# Nanobody edits against an Oscillospiraceae Dabb family protein

The target is a Dabb family protein from Oscillospiraceae.

Target sequence: MIRHIVFWNLKEEAEGKTKEQNAAVIREGLEALVGKVDGLLMAEVRRNFNPGGMDLCLVSEFESKEALNAYQTNPLHVKVKEFVHKVVTDRAVTDCEL

Starting nanobody (VHH), numbered sequentially along the chain: QVQLVETGGGLVQAGGSLRLSCAASGSTSGIFIMGWFRQAPGKEREFVATIRLPSGSRYYADSVKGRFTISRDNGKNMVYLQMHSLKPEDTAIYYCAAYARRSGRRSGSTLYWGQGTQVTVSS

Co-folded model of the target and the binder:
Amino acid sequence: MIRHIVFWNLKEEAEGKTKEQNAAVIREGLEALVGKVDGLLMAEVRRNFNPGGMDLCLVSEFESKEALNAYQTNPLHVKVKEFVHKVVTDRAVTDCEL
Amino acid sequence: QVQLVETGGGLVQAGGSLRLSCAASGSTSGIFIMGWFRQAPGKEREFVATIRLPSGSRYYADSVKGRFTISRDNGKNMVYLQMHSLKPEDTAIYYCAAYARRSGRRSGSTLYWGQGTQVTVSS
Repeated sequence: MIRHIVFWNLKEEAEGKTKEQNAAVIREGLEALVGKVDGLLMAEVRRNFNPGGMDLCLVSEFESKEALNAYQTNPLHVKVKEFVHKVVTDRAVTDCEL
Repeated sequence: QVQLVETGGGLVQAGGSLRLSCAASGSTSGIFIMGWFRQAPGKEREFVATIRLPSGSRYYADSVKGRFTISRDNGKNMVYLQMHSLKPEDTAIYYCAAYARRSGRRSGSTLYWGQGTQVTVSS
């Protein structure tokens, strides 16, 4: 079982929306993939409440490394990722086994 | 432990209809998503339709919108896929899936699969 953790910084404004509005779009898009992406067991997106650190955090879990690899090219995920790329400035990722 | 059993697959002419059924048994109280995936020969298993429990929200792959309807039978843990206007491209093994909340402190799920049922659409 794989934990996939991603942090993002968001643009203050992008796609005609505020940072907070874009964070909500990302959250809805990624969390909705549970039940649609094979082997995706959990996706939770949360806003950082501290003034330091990165703006947004995804915590997700996959059945296997193979499921995580397939997720990268899954058309439903790719559609969300295209939006993410328009509204983020920085990304950090950690993949670990559970 | 959840067990899933699909029924209703078979051979049908293009433009025809089929109804798939999936029964969940065992430790079913934690199930919060049920649905259907399919796998055509040489392709990865792909999402078809899911229903969230208890809200009843339904989601469909673009390729089946307007032709397929997912529904459930409350209290019996039954999920149905009504398929209309079937195309040769719909030929696949159809798998029932259930997402059950893991016990304990984890917020994730355990994903259960049925054995699959063959749907073959001839031209």

All structures and effects on binding are computed predictions, not measurements.

## Y99S/S109I

Y99S/S109I, a pair of CDR3 edits, is predicted to bind far more weakly than the starting design. Originally, binder Y99 rests against target V34 and G35, and binder S109 hydrogen bonds to the backbone of target L41. The mutant cannot be placed reliably, and the two edits' effects cannot be separated. The starting sequence remains the working design.

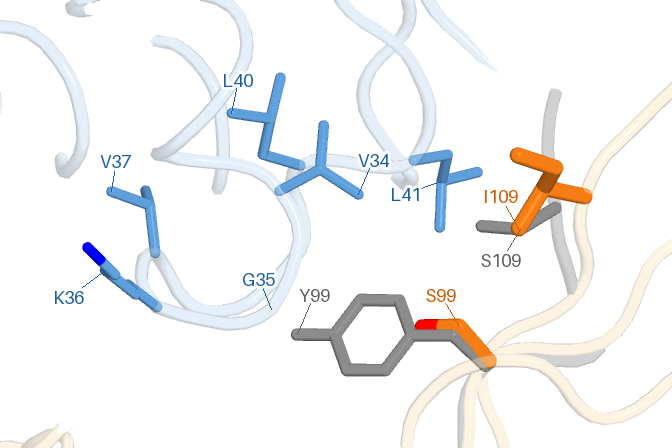
Y99S/S109I overlaid on the earlier pose, with old side chains gray, new ones orange and target residues, including V34, G35 and L41, blue. Only one of the repeated predictions is pictured each time, with dashes for its possible hydrogen bonds; the description keeps to bonds found in a majority of the models.

## I33T

I33T, in CDR1, is predicted to destabilize the complex greatly and is dropped. The isoleucine lies against target loop residues V34 and G35. Threonine is smaller and more polar, so it may cover this patch poorly, though the mutant's pose is too uncertain to confirm that.

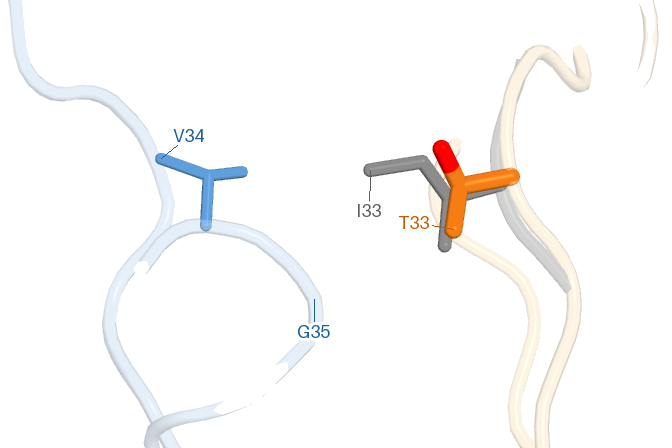
I33T overlaid on the earlier pose, beside target V34 and G35.

## T50G

With T50G, in CDR2, predicted affinity is much lower, so threonine stays. It touches target G35, and glycine has no side chain to do the same. Lost packing or added flexibility could be responsible, but no dependable pose emerges.

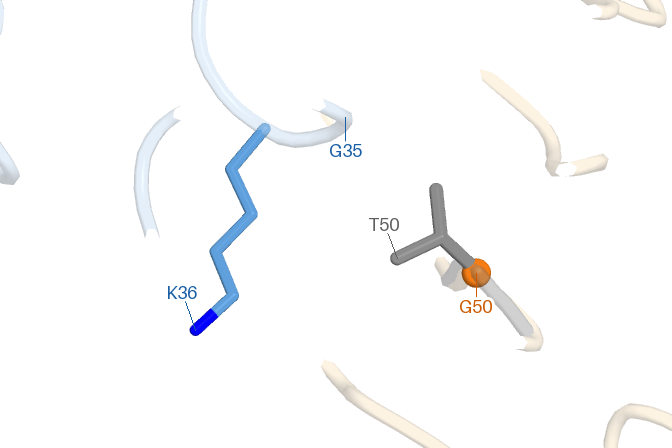
T50G overlaid on the earlier pose, beside target G35 and K36.

## T50N

T50N is predicted to stabilize the complex. Where threonine only touches target G35, asparagine hydrogen bonds to its backbone. A glycine in a loop leaves the main chain accessible, which probably suits an amide partner. N50 enters the working design.

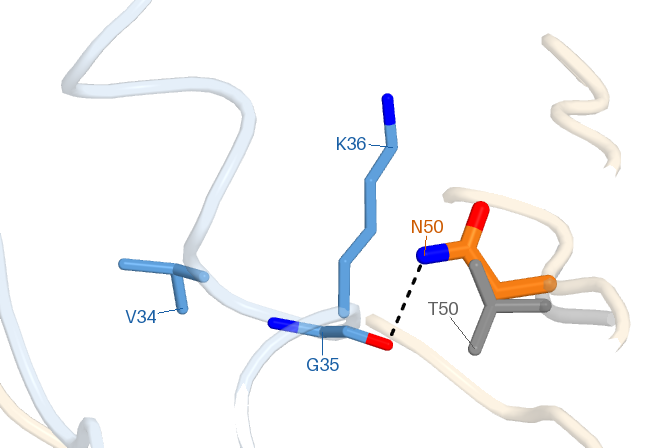
T50N with target V34, G35 and K36.

## L111M

The CDR3 mutant L111M is predicted to bind more weakly and is not kept. Leucine sits against target E63, whereas methionine meets target G39 and L41. The more flexible side chain may cost more to hold in place than its new contacts repay.

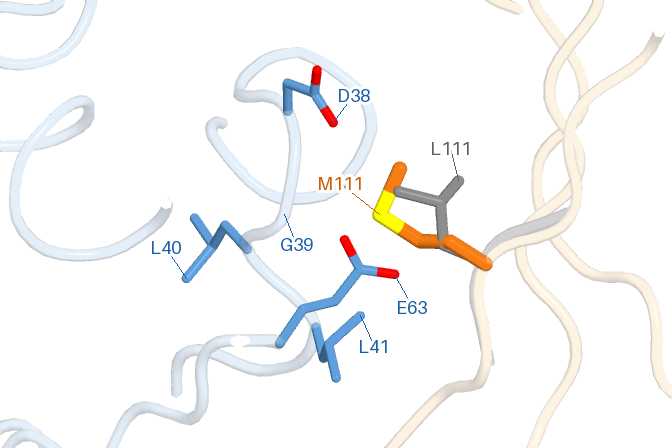
L111M with target G39, L41 and E63.

## Y59Q

Y59Q, in CDR2, leaves predicted affinity about the same. Both side chains lie along target K36, and glutamine adds a hydrogen bond to it. That bond may only make up for losing the broad aromatic surface. The working design keeps tyrosine.

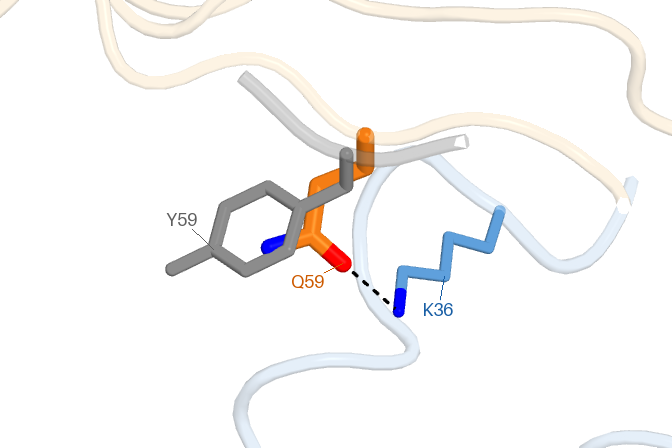
Y59Q with target K36.

## S107N

S107N, in CDR3, makes little difference to predicted binding and is not adopted. Serine contacts target M42 and hydrogen bonds to target E44, both strand residues, while asparagine only grazes M42. The contacts do not explain why this loss is tolerated.

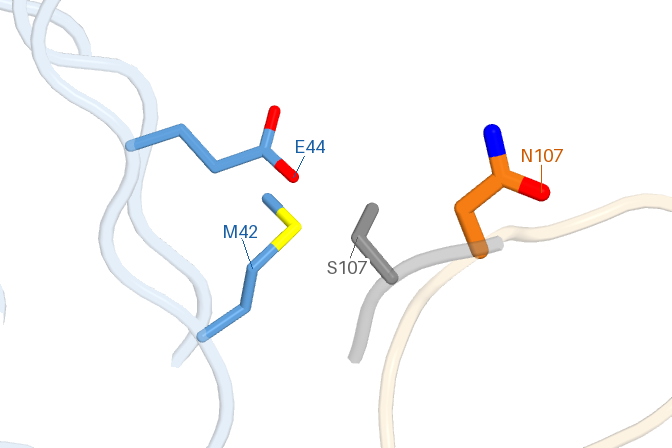
S107N with target M42 and E44.

## S109W

S109W is predicted to destabilize the complex severely and is discarded. In the working design, binder S109 hydrogen bonds to the backbone of target L41 through both its main chain and its hydroxyl. So close an approach probably leaves no room for an indole ring, although the mutant has no trustworthy pose to inspect.

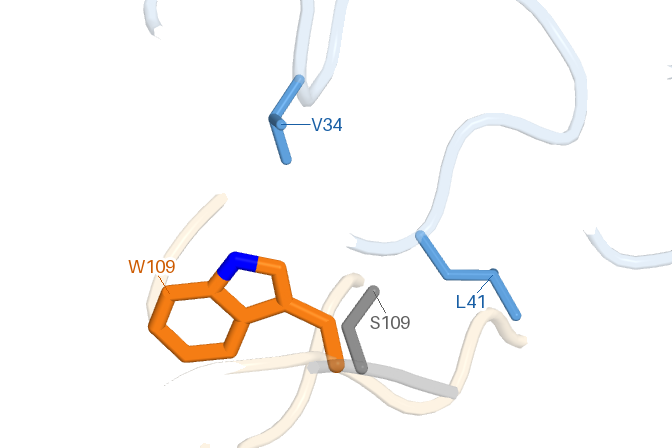
S109W with target V34 and L41.

## Y59D

The Y59D mutant is predicted to bind more tightly. Aspartate preserves the contact with target K36 and adds a salt bridge to it. Since neutral glutamine brings no gain despite its hydrogen bond, the negative charge is the likely advantage. D59 joins N50 in the working design.

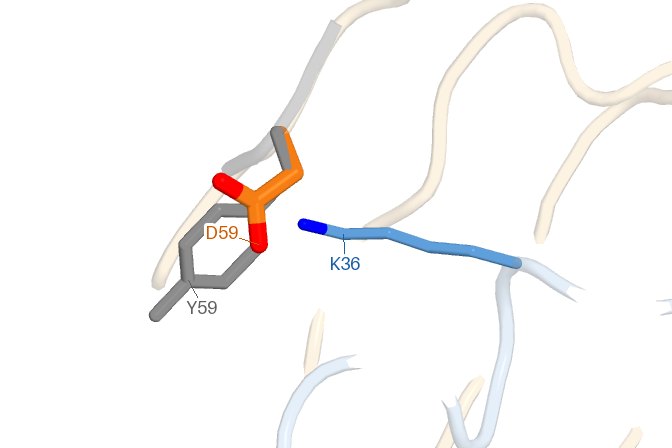
Y59D with target K36.

## S109E

Predicted affinity is far lower with S109E, which is set aside. Glutamate loses both hydrogen bonds to target L41 and only brushes L41 and M42. Binder L111 gains contact with target L41, but binder R102 loses its contact with target M1 and its salt bridge to target E61, and binder S107 loses its bond to target E44. The long, charged side chain appears to dislodge the surrounding CDR3.

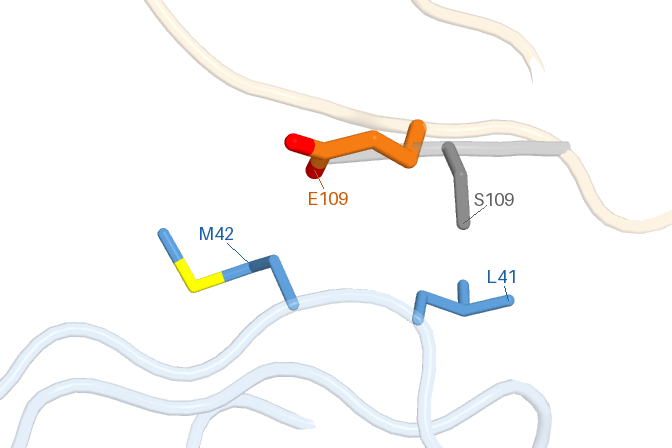
S109E with target L41 and M42.

## S109T

S109T is predicted to bind more weakly, so serine stays. Threonine touches target L41 and keeps the side-chain hydrogen bond to it, but the bond between the backbones disappears. Binder R102 again loses target M1 and E61, and binder S107 its bond to target E44. Even an added methyl group seems to crowd this position.

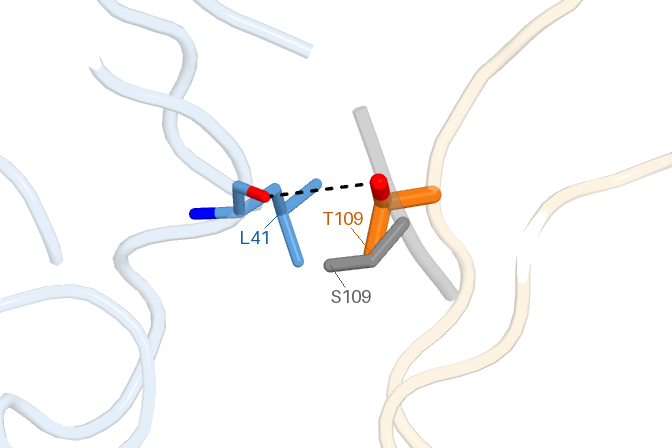
S109T with target L41.

## S109A/L111D

Together, S109A/L111D are predicted to stabilize the complex, and both enter the working design. Alanine gives up the hydroxyl's hydrogen bond but retains the backbone pairing with target L41. Aspartate trades leucine's contact with target E63 for one with L41, and sits near the like charges of target D38 and E63. Elsewhere, binder F37 gains target G35, binder Y99 loses target V34, and binder R102 loses target M1.

A small residue at 109 fits the earlier signs of crowding, but neither edit is tested alone, and these mixed contact changes do not clearly explain the gain.

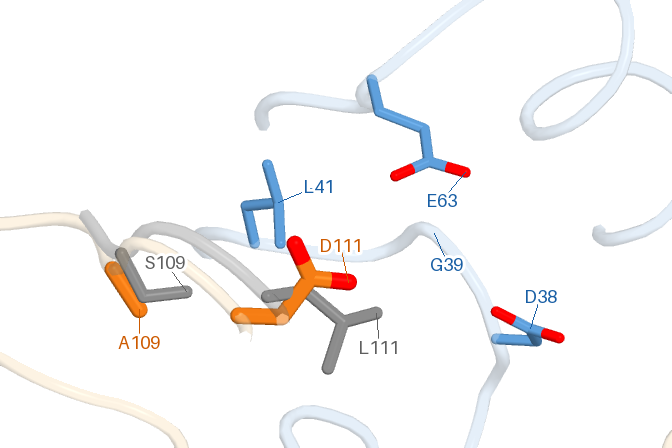
S109A/L111D with target D38, L41 and E63.

## S107N alongside D59, A109 and D111

On the updated working design, S107N again leaves predicted affinity essentially unchanged. This time asparagine keeps serine's contact with target M42 and its hydrogen bond to target E44, while also resting against E44. It appears to be an equivalent polar partner, and serine is retained.

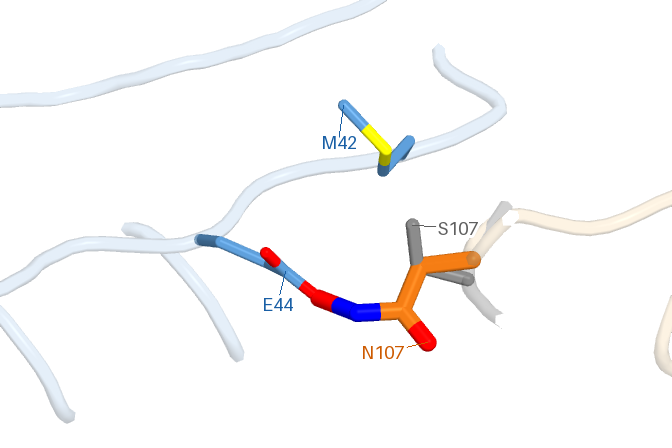
S107N with target M42 and E44.

## R102I

R102I, in CDR3, is predicted to bind much more weakly and is dropped. Arginine forms a salt bridge with target strand residue E61, whereas the shorter, uncharged isoleucine scarcely reaches target M1. The hydrogen bonds from binder S107 to target E44 and binder A109 to target L41 also vanish, suggesting that the salt bridge helps position the loop.

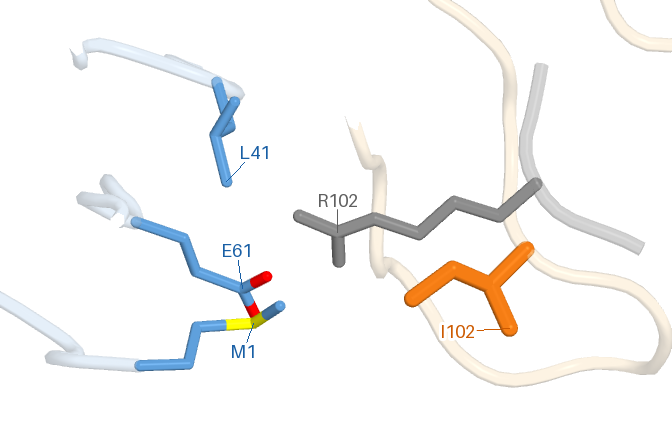
R102I with target M1, L41 and E61.

## Y99L/S107R

Y99L/S107R lowers predicted affinity, and neither edit is kept. At binder position 99, contact shifts from target G35 to V34. At 107, a salt bridge to target E44 replaces serine's hydrogen bond and its contact with target M42. Binder R102 regains target M1, but binder F37 loses target G35 and binder A109 loses its backbone bond to target L41. Those losses may outweigh the new charge pair, though either edit could cause them.

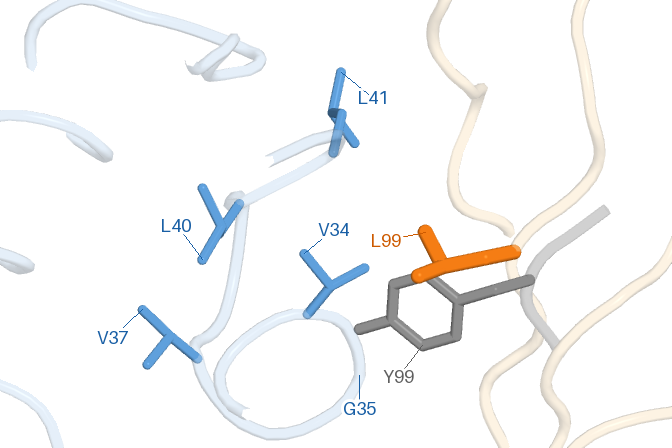
Y99L with target V34, G35 and L41.

## G108I

G108I, in CDR3, is predicted to destabilize the complex strongly, so glycine stays. Glycine makes only glancing contact with target L41 and M42. Isoleucine reaches target E61, while binder R102 loses its salt bridge to that residue and binder S107 loses target M42 and E44. Glycine probably matters for the space it leaves or the backbone shape it permits.

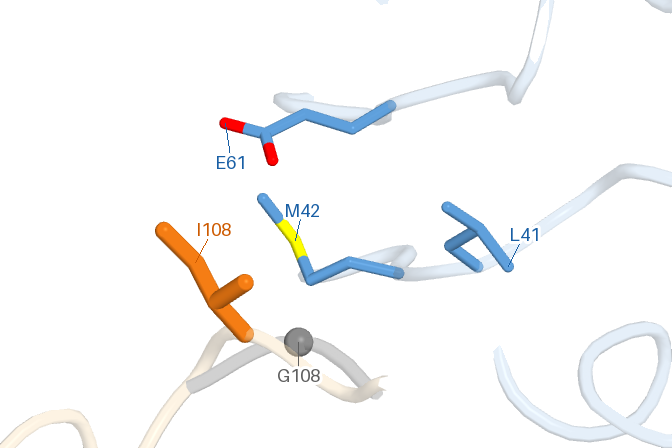
G108I with target L41, M42 and E61.

## N50T/A109S

N50T/A109S restores two starting residues and is predicted to bind far more weakly. In the working design, binder N50 and A109 hydrogen bond to the backbone at target G35 and L41 respectively; the mutant's placement is uncertain. The result agrees with the earlier gain from T50N but does not isolate either reversal. N50 and A109 stay.

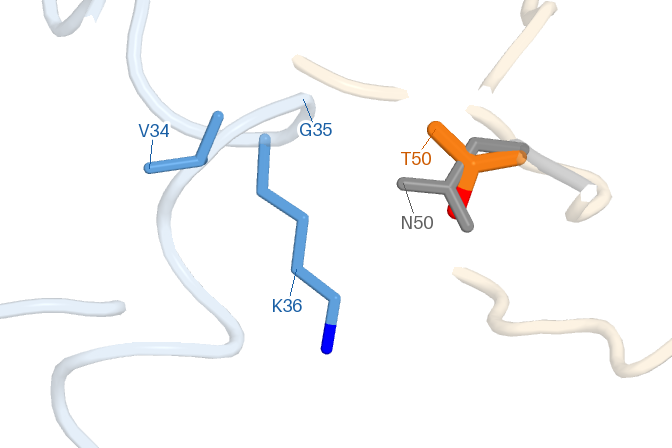
N50T overlaid on the earlier pose, beside target V34, G35 and K36.

## S107F

Predicted affinity is lower with S107F, which is not adopted. Phenylalanine maintains contact with target M42 but cannot hydrogen bond to target E44. The first S107N mutant loses that bond without a clear penalty, so the cost here may come from putting a bulky, nonpolar ring near the carboxylate.

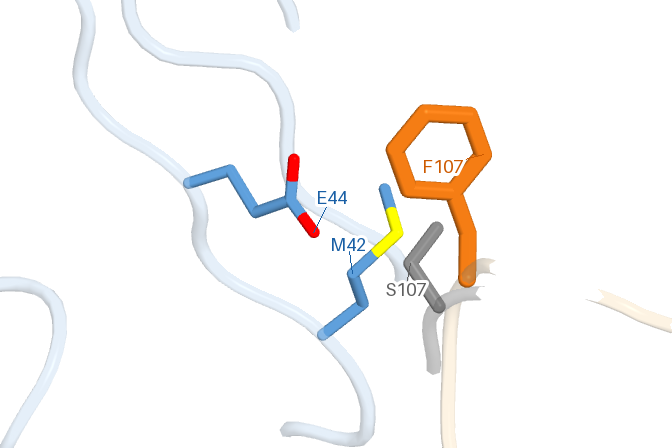
S107F with target M42 and E44.

## D59W/Y99W

D59W/Y99W is predicted to destabilize the complex greatly, leaving the working design unchanged. Binder W59 still touches target K36 but forfeits the salt bridge. Binder W99 stays against target G35 and adds a hydrogen bond to the backbone of target L40, and binder R102 regains target M1. However, binder F37 loses target D38, and binder S107 and A109 lose their bonds to target E44 and L41. Lost charge pairing and added bulk are both plausible causes.

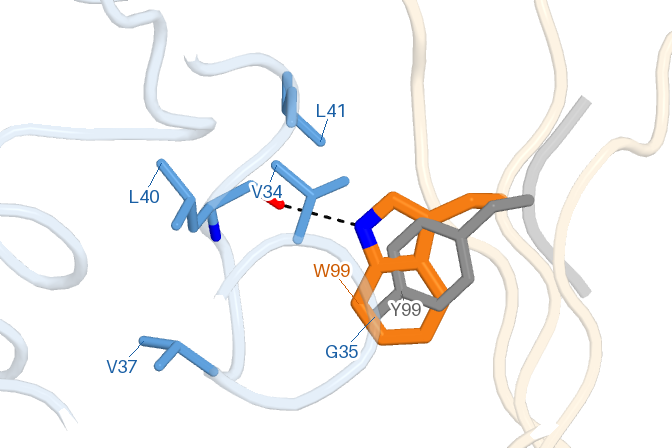
Y99W with target G35, L40 and L41.

## T50N/Y59D/S109A/L111D

The best design overall carries T50N/Y59D/S109A/L111D. It is predicted to bind far more tightly than the starting nanobody, and its interface is modelled with confidence.

Final sequence: QVQLVETGGGLVQAGGSLRLSCAASGSTSGIFIMGWFRQAPGKEREFVANIRLPSGSRDYADSVKGRFTISRDNGKNMVYLQMHSLKPEDTAIYYCAAYARRSGRRSGATDYWGQGTQVTVSS

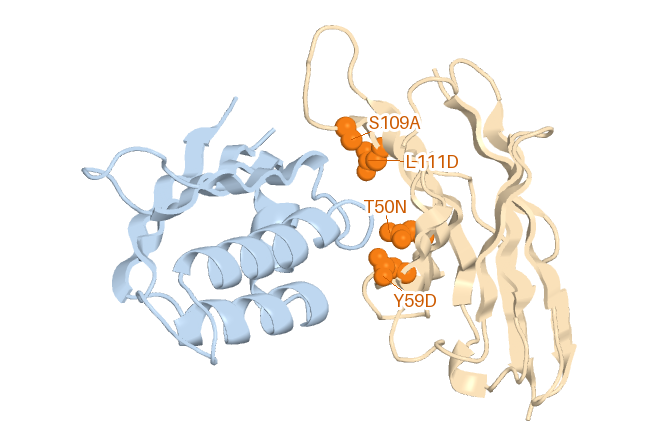
The whole final complex, with the target pale blue, the binder pale orange and side chains that differ from the start as orange spheres.

## What the predictions favor

Along the target loop from V34 to D38, the predictions favor nonpolar cover combined with well-placed polar partners. On the binder, that means isoleucine at 33 against target V34 and G35, asparagine at 50 for the G35 backbone, and aspartate at 59 opposite target K36. Binder Y99 also covers G35; every mutant replacing it fares worse, though each carries a second edit. Framework residues F37, F47 and W113 add packing, and binder R45 pairs with target D38, but none of these is tested by an edit.

Along the target strands, the predictions favor a CDR3 that can lie close: arginine at 102 for target E61, a small polar serine or asparagine at 107 by target M42 and E44, glycine at 108, and a small residue at 109 whose backbone can pair with target L41. Binder A109 and D111 are supported as a pair, which does not show that a negative charge at 111 helps by itself.

The edits to avoid are those that add bulk or branching at binder positions 108 and 109, put an aromatic ring at 107, remove the charge at 102, or shrink the side chains at 33 and 50. In these models, a new local contact tends not to compensate for disturbing the neighboring CDR3 hydrogen bonds and salt bridge.